Nanobody mutations against CheW

The target is CheW, the positive regulator of CheA protein activity, from Halanaerobium.

Target sequence: MNNKTSKEKQEKYIIFTLAGKQFGVHIKQTREILSSKELTLVPESPDYIAGLIDLRGMVVPVVDLQLRLNITQEANSQPENSGVIIIVELDDLTAGMMVEEVKEIKELHQEEIAELPKLAQKIDRKYIAGVGRTEGAELLMLLDLKQVLSAEEMNQLQHLDKNIVS

Starting nanobody, numbered sequentially along the chain: EVQLVESGGGTVQPGGSLRLSCEVSGTTVSENTAGWDRQAPGKQRELVATIFTSGYIVYADSVKGRFAISRDKDKNTVYLEMNNLKPEDTAVYYCDVNVYWRDSGGRRVSWGQGTQVTVSS

Co-folded model of the target and the binder:
């Protein structure tokens, strides 16, 4: 019961980077952050599937978020930070998102969140739920996890034989 | 039931240091996400630091490099080391567990009574 903050319209986000750009995911959707985890490759999966991990007996598919969002063009010389995985939950789906770096937790008021302009977008608008600002006037793109995660495909990967992820 | 008792607050001069402690009972600190929030007078409560079950740590940008969260599973305690304190850090600090646990039907986030930190200018 959140009655002590009833007049607040603040939401908390985990802030991370991809190719030097800042993104956010809602903290209520974030189950866990893992550093440095070996992935089991899935033959013939889409390129944006980095692999599978075993999370306490659960098979969790991991999305390479840079590939999923198609944003790796300018920062191709940056080392891939495959050691940071944000575990997210959406309804009954659990998935990992491989990201470059987790920076902070940031609170945003609803009035600080704007719609992504329809023109001049490199990232497909369907993946972005809103835009906020960070210090230095950089844009913070808040992910729409329903669009980023293909629930049908992730569920299929989650039900693979657990012997494959051993 | 989960209970949290914060301690270690006080009054310090700018540039000073404090160590906050949060003793937890009713759950195991290392098996849950734990963290520290703060609320300054007339301001909204804000997240300061979180330590996830895996041991991964995330800080608010305003305290990164100055504060350090940790936990001690033997004492079932969460700590916040605060260094180079500034007047802006003046607030009541609250410890919490299960910060991201589901709102609807899971266990609720628990926090203590808070401990006052005052940085005199």
């Amino acid at each position: 019961m959140n009655n002590k903050t009833s007049k607040e319209k603040q939401e908390k986000y985990i802030i991370f980077t991809l190719a030097g750009k800042q993104f956010g995911v809602h903290i209520k959707q974030t189950r866990e952050i893992l550093s440095s985890k070996e992935l089991t490759l899935v033959p013939e999966s889409p390129d944006y599937i980095a692999g599978l991990i075993d999370l306490r007996g659960m098979v969790v598919p991991v999305v390479d978020l840079q590939l999923r969002l198609n944003i790796t063009q300018e920062a191709n010389s940056q080392p891939e930070n495959s050691g940071v995985i944000i575990i997210v939950e959406l309804d009954d789906l659990t998935a990992g998102m491989m990201v470059e770096e987790v920076k902070e937790i940031k609170e945003l008021h609803q009035e600080e969140i704007a719609e992504l302009p329809k023109l001049a977008q490199k990232i497909d608008r369907k993946y972005i739920a809103g835009v906020g600002r960070t210090e230095g006037a950089e844009l913070l793109m808040l992910l729409d996890l329903k669009q980023v995660l293909s629930a049908e495909e992730m569920n299929q990967l989650q039900h693979l034989d657990k012997n494959i992820v051993s | 039931e989960v209970q949290l008792v914060e301690s270690g607050g006080g009054t310090v001069q700018p540039g000073g240091s404090l160590r906050l402690s949060c003793e937890v009972s009713g759950t195991t600190v290392s098996e849950n996400t734990a963290g520290w929030d703060r609320q300054a007078p007339g301001k909204q409560r804000e997240l300061v630091a979180t330590i996830f079950t895996s041991g991964y740590i995330v800080y608010a940008d305003s305290v990164k490099g100055r504060f350090a969260i940790s936990r001690d599973k033997d004492k079932n305690t969460v700590y916040l080391e605060m260094n180079n304190l500034k007047p802006e850090d003046t607030a009541v600090y609250y410890c919490d567990v299960n910060v991201y646990w589901r709102d609807s039907g899971g266990r609720r986030v628990s926090w203590g009574q808070g401990t006052q930190v005052t940085v005199s200018s």

All structures and binding outcomes here are computer predictions rather than measurements.

Design 1. Q: Characterise the predicted binding outcome of S to V at position 54, in the binder's CDR2.

A: Impaired binding is predicted. In the parent sequence, S54 hydrogen bonds to the backbone of target I33. Valine has no hydroxyl to make that bond, which may explain the decline, although the mutant cannot be placed reliably on the target. The starting nanobody remains the parent sequence.

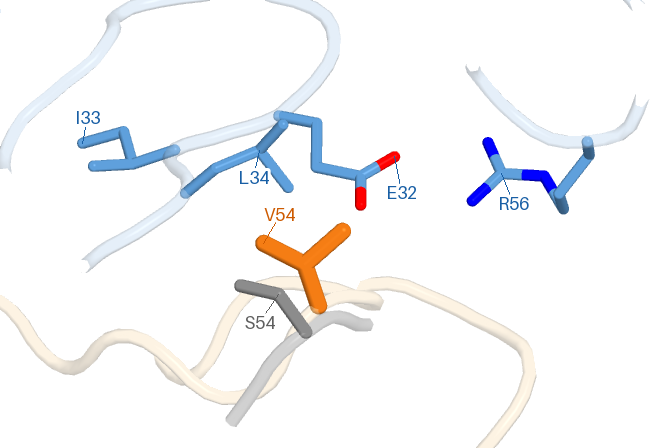
S to V at position 54, overlaid on the parent's pose near target E32, I33, L34 and R56, with the old side chain gray, the new one orange and target residues blue. Each close-up shows one of several predicted models, with close polar atoms joined by dashes; a bond that most other predictions lack is treated as absent in the text.

Design 2. Q: Does S to I at position 54 disrupt the binder's predicted association with the target?

A: Yes, modelled association is disrupted. Like valine, isoleucine is nonpolar and branches close to the main chain, so it is probably a poor partner for the polar backbone of target I33. No dependable binding arrangement emerges, and S54 stays.

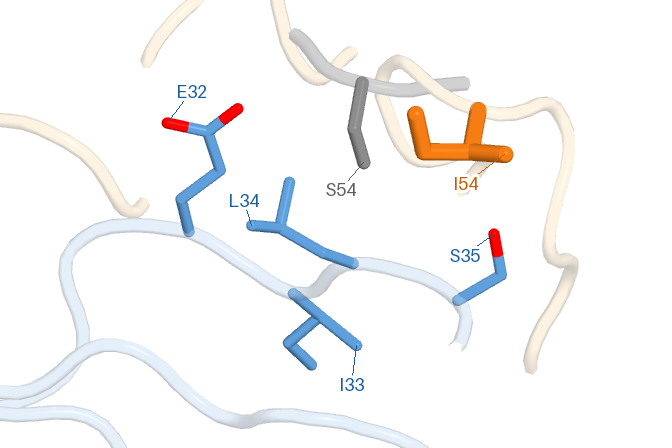
S to I at position 54, with target E32, I33, L34 and S35.

Design 3. Q: Tell me if T to A at position 53, in CDR2, is expected to compromise binding.

A: It isn't; predicted binding is greatly strengthened. Binder T53 has no consistent contact with the target, and A53 only grazes target E32 and R56. However, the binder repositions, and its neighbouring S54 gains hydrogen bonds to target E32 through both backbone and side chain. The smaller residue plausibly lets the loop settle against this strand, outweighing a new approach between the negative charges of binder E46 and target E107. This design becomes the parent sequence.

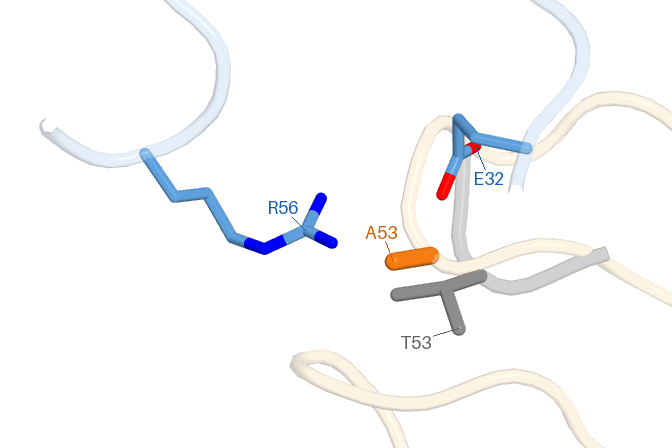
T to A at position 53, with target E32 and R56.

Design 4. Q: Indicate whether Y to F at position 56, in CDR2, raises, lowers, or preserves predicted binding.

A: It lowers predicted binding sharply. Binder Y56 rests against target I33, S35, V84 and V102, whereas the mutant's placement is uncertain. Phenylalanine keeps the ring, so the hydroxyl appears to matter, perhaps by suiting the polar edge of this largely hydrophobic patch. No hydrogen bond is seen for it, though, so the contacts do not explain the size of the loss. Y56 is kept.

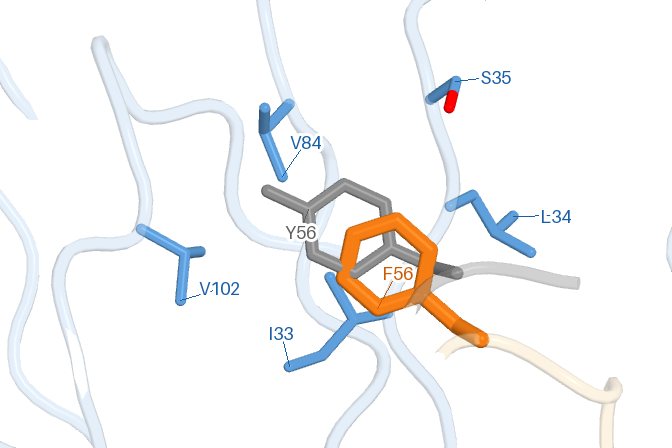
Y to F at position 56, with target I33, S35, V84 and V102.

Design 5. Q: Characterise the predicted binding outcome of F to W at position 52, in CDR2.

A: Severely impaired binding is predicted. Binder F52 lies along target T30, R31, E32 and I33. Tryptophan still meets target E32 and I33 and reaches I14, but leaves T30 and R31. The larger ring seems to fit this stretch less well, and a new hydrogen bond between binder Y100 and target E89 does not compensate. F52 stays.

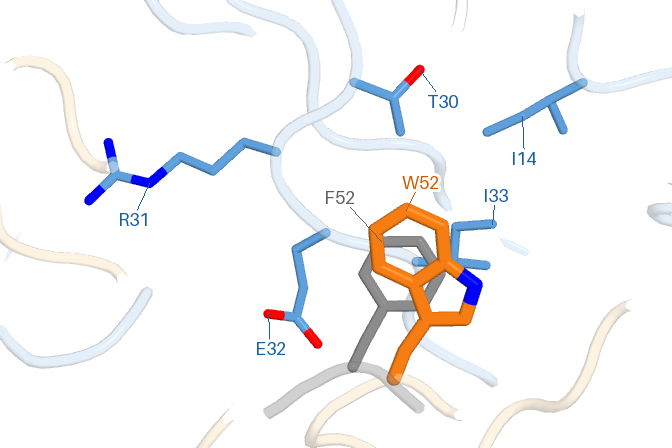
F to W at position 52, with target I14 and T30 through I33.

Design 6. Q: Does Y to F at position 100, in CDR3, disrupt the modelled association?

A: No, predicted association is essentially unaffected. Phenylalanine gives up the tyrosine's hydrogen bond to the backbone of target T30 but still sits against target R31 and E89. This suggests that the ring matters more than the hydroxyl here. With no clear gain, the parent sequence keeps Y100.

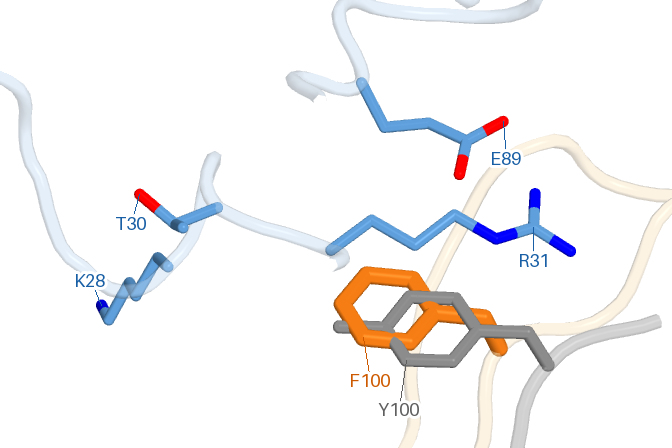
Y to F at position 100, with target K28, T30, R31 and E89.

Design 7. Q: Tell me if V to R at position 58, in CDR2, compromises predicted binding.

A: Yes, predicted binding is badly compromised. Binder V58 nestles against target V102, E104 and I105, while arginine yields no trustworthy complex. Although target E104 offers an opposite charge, a long, charged side chain probably fits poorly in a close, partly hydrophobic space. V58 is retained.

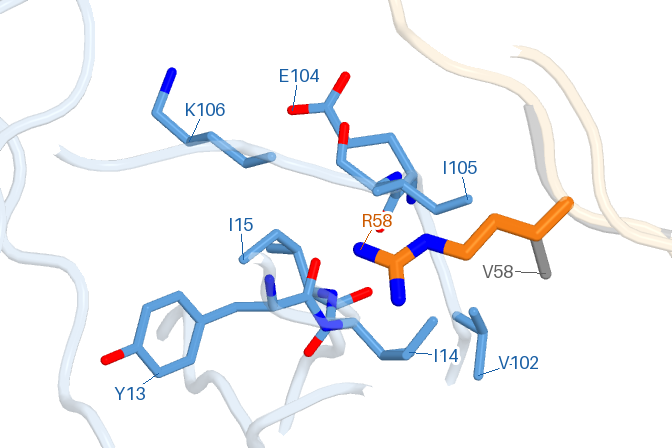
V to R at position 58, overlaid on the parent's pose near target residues including I14, V102, E104 and I105.

Design 8. Q: Indicate whether S to N at position 54 raises, lowers, or preserves computed binding.

A: It lowers computed binding greatly. Binder S54 now hydrogen bonds to target E32 as well as to the backbone of I33, and with asparagine the binder has no well-defined position. Polarity alone is apparently insufficient, and these bonds may depend on serine's short reach. The mutation is dropped.

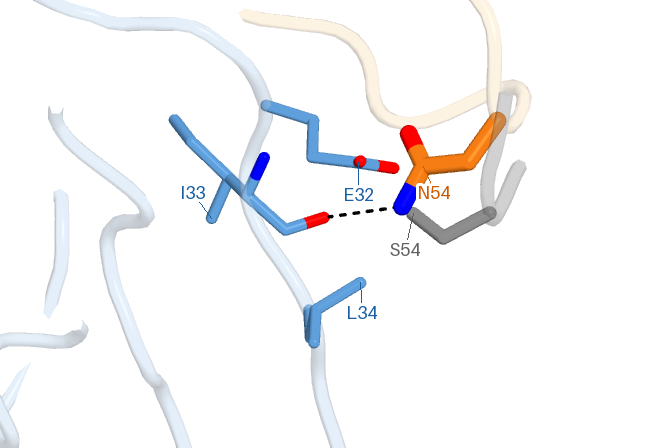
S to N at position 54, with target E32, I33 and L34.

Design 9. Q: Characterise the predicted binding outcome of Y to E at position 100.

A: Impaired binding is expected. Binder Y100 engages target T30, R31 and E89, but glutamate finds no lasting partner. The binder shifts, separating its L47 from target K12, its F52 from target R31 and its Y56 from target S35. Losing the ring may remove a support for the wider interface, so Y100 stays.

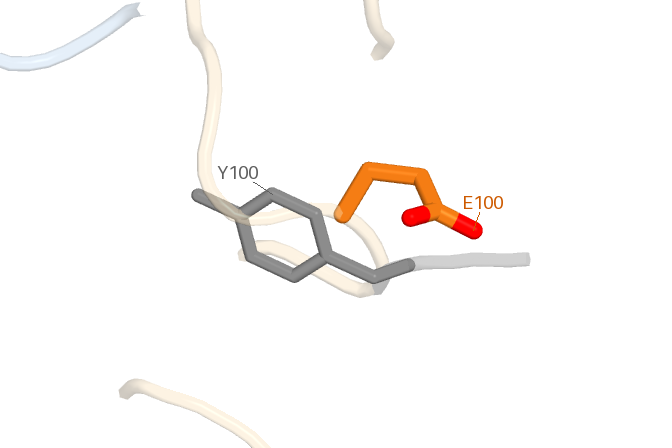
Y to E at position 100, with the parent binder overlaid on the new pose and no target residue near enough to draw.

Design 10. Q: Does S to V at position 54 disrupt predicted association now that the parent sequence carries A53?

A: Yes, predicted association is heavily disrupted. As in design 1, the mutant cannot be positioned with confidence. The penalty is larger this time, plausibly because binder S54 has more to lose, being bonded to target E32 as well as I33. The parent sequence is unchanged.

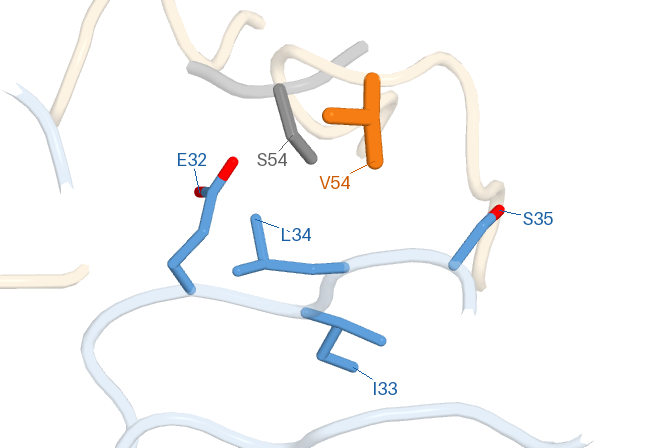
S to V at position 54, with target E32, I33, L34 and S35.

Design 11. Q: Tell me if F to A at position 52 is expected to compromise binding.

A: Yes, modelled binding is seriously compromised. A methyl group is unlikely to cover target T30 through I33 as the phenyl ring does, and no convincing complex forms. Together with the tryptophan result, this suggests a surface matched to phenylalanine's size and shape. F52 is kept.

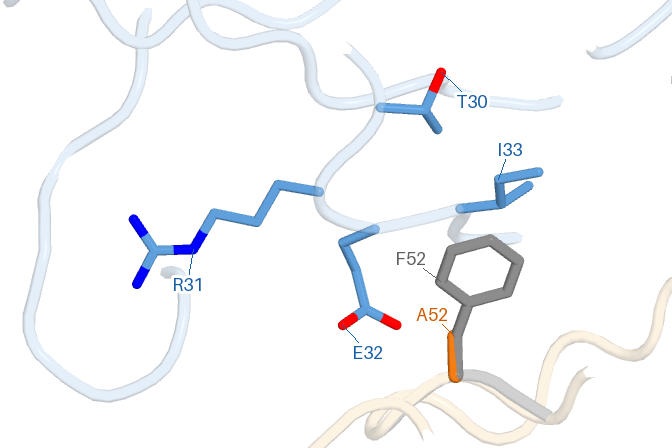
F to A at position 52, overlaid on the parent's pose near target T30, R31, E32 and I33.

Design 12. Q: Indicate whether Y to H at position 56 raises, lowers, or preserves predicted binding.

A: It lowers predicted binding steeply. Histidine's smaller, more polar ring probably cannot reproduce tyrosine's fit against target I33, S35, V84 and V102, though the mutant's own contacts are too uncertain to read. Neither replacement tried here has tyrosine's full reach. Y56 remains.

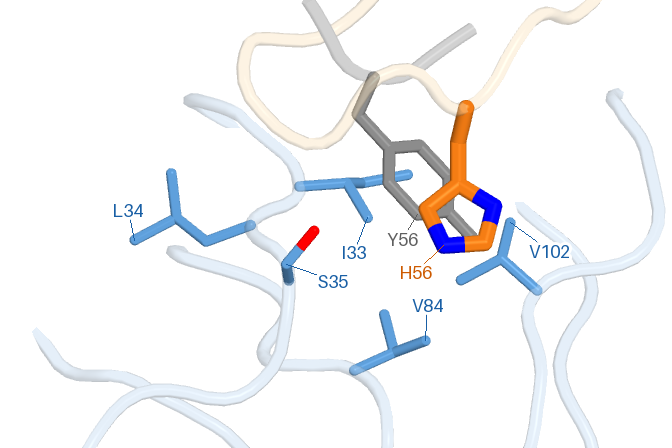
Y to H at position 56, with target I33, S35, V84 and V102.

Design 13. Q: Characterise the predicted binding outcome of Y to S at position 100.

A: Binding is predicted to be impaired. Serine keeps a hydroxyl but holds none of tyrosine's contacts with target T30, R31 and E89. The binder moves, so that its L47 leaves target K12 and its F52 leaves target T30 and R31. This again points to the aromatic ring as the useful part, and Y100 stays.

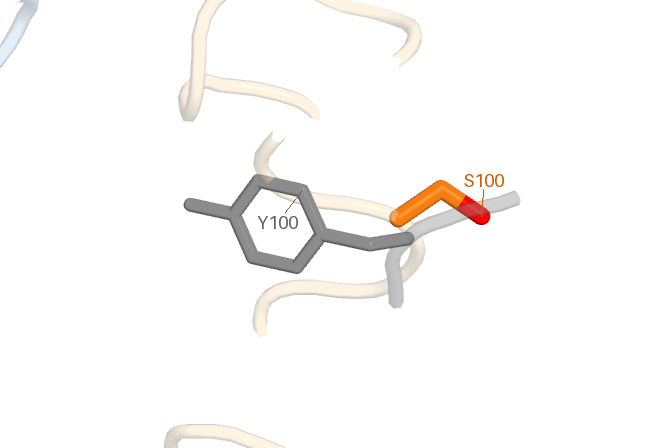
Y to S at position 100, with the parent binder overlaid on the new pose and no target residue near enough to draw.

Design 14. Q: Does V to F at position 58 disrupt the modelled association?

A: Yes, modelled association is strongly disrupted. Phenylalanine touches target V102, E104 and I105 just as valine does, but the binder is displaced. Its S54 loses the side-chain hydrogen bond to target E32, and its Y56 loses target V84 and V102. Extra bulk seems to pry CDR2 away, which would also fit the arginine result. V58 is retained.

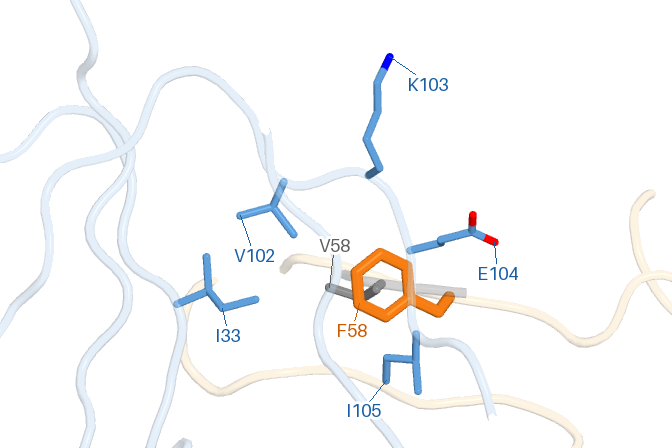
V to F at position 58, with target I33 and V102 through I105.

Design 15. Q: Tell me if T to L at position 50, in CDR2, compromises predicted binding.

A: It doesn't; it strengthens predicted binding. Binder T50 only brushes target I105, whereas leucine fits against both I27 and I105, probably because a longer nonpolar side chain fills this hydrophobic space better. Binder K64 also gains a salt bridge with target E104, and the like-charge approach between binder E46 and target E107 is relieved. The mutation is carried forward.

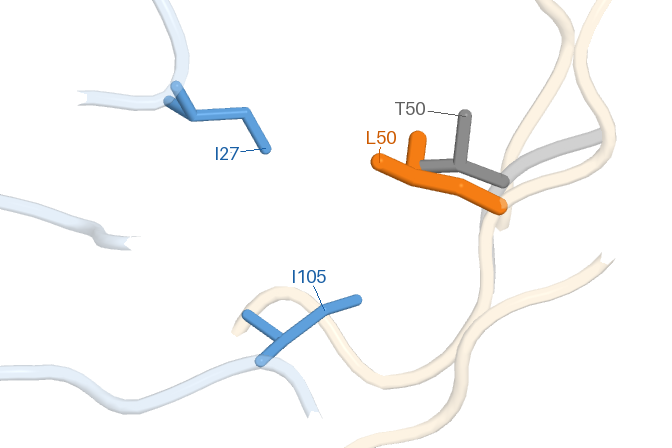
T to L at position 50, with target I27 and I105.

The best design overall is design 15, which combines T to A at position 53 with T to L at position 50. It is predicted to bind far better than the starting nanobody, and its interface is modelled with confidence.

Final sequence: EVQLVESGGGTVQPGGSLRLSCEVSGTTVSENTAGWDRQAPGKQRELVALIFASGYIVYADSVKGRFAISRDKDKNTVYLEMNNLKPEDTAVYYCDVNVYWRDSGGRRVSWGQGTQVTVSS

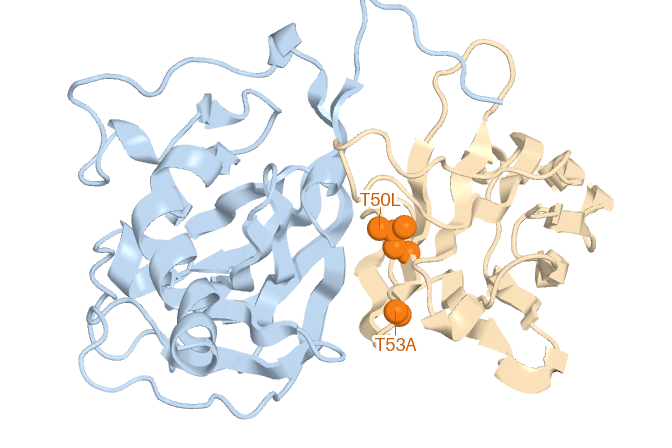
The whole final complex, with the target pale blue, the binder pale orange and the mutated side chains L50 and A53 as orange spheres.

The predictions favor a binder whose CDR2 fits closely against the target strands around E32, I33 and V102 through I105. Within that loop, they favor hydrophobic leucine at 50, phenylalanine at 52, small alanine at 53, hydrogen-bonding serine at 54, tyrosine at 56 and compact valine at 58. In CDR3 they favor an aromatic ring at 100, although its partners vary, and in the final complex it lies against target K12 and I27. Binder L47 and Y59 add backbone hydrogen bonds to target E107 and I105 respectively, and binder K64 pairs with target E104, but no design tests these positions.

The predictions argue against nonpolar or longer side chains at binder position 54, bulk at 58, a larger or much smaller residue at 52, phenylalanine or histidine at 56, and loss of the ring at 100. They favor keeping the established CDR2 contacts and adjusting nearby positions that make little contact to begin with.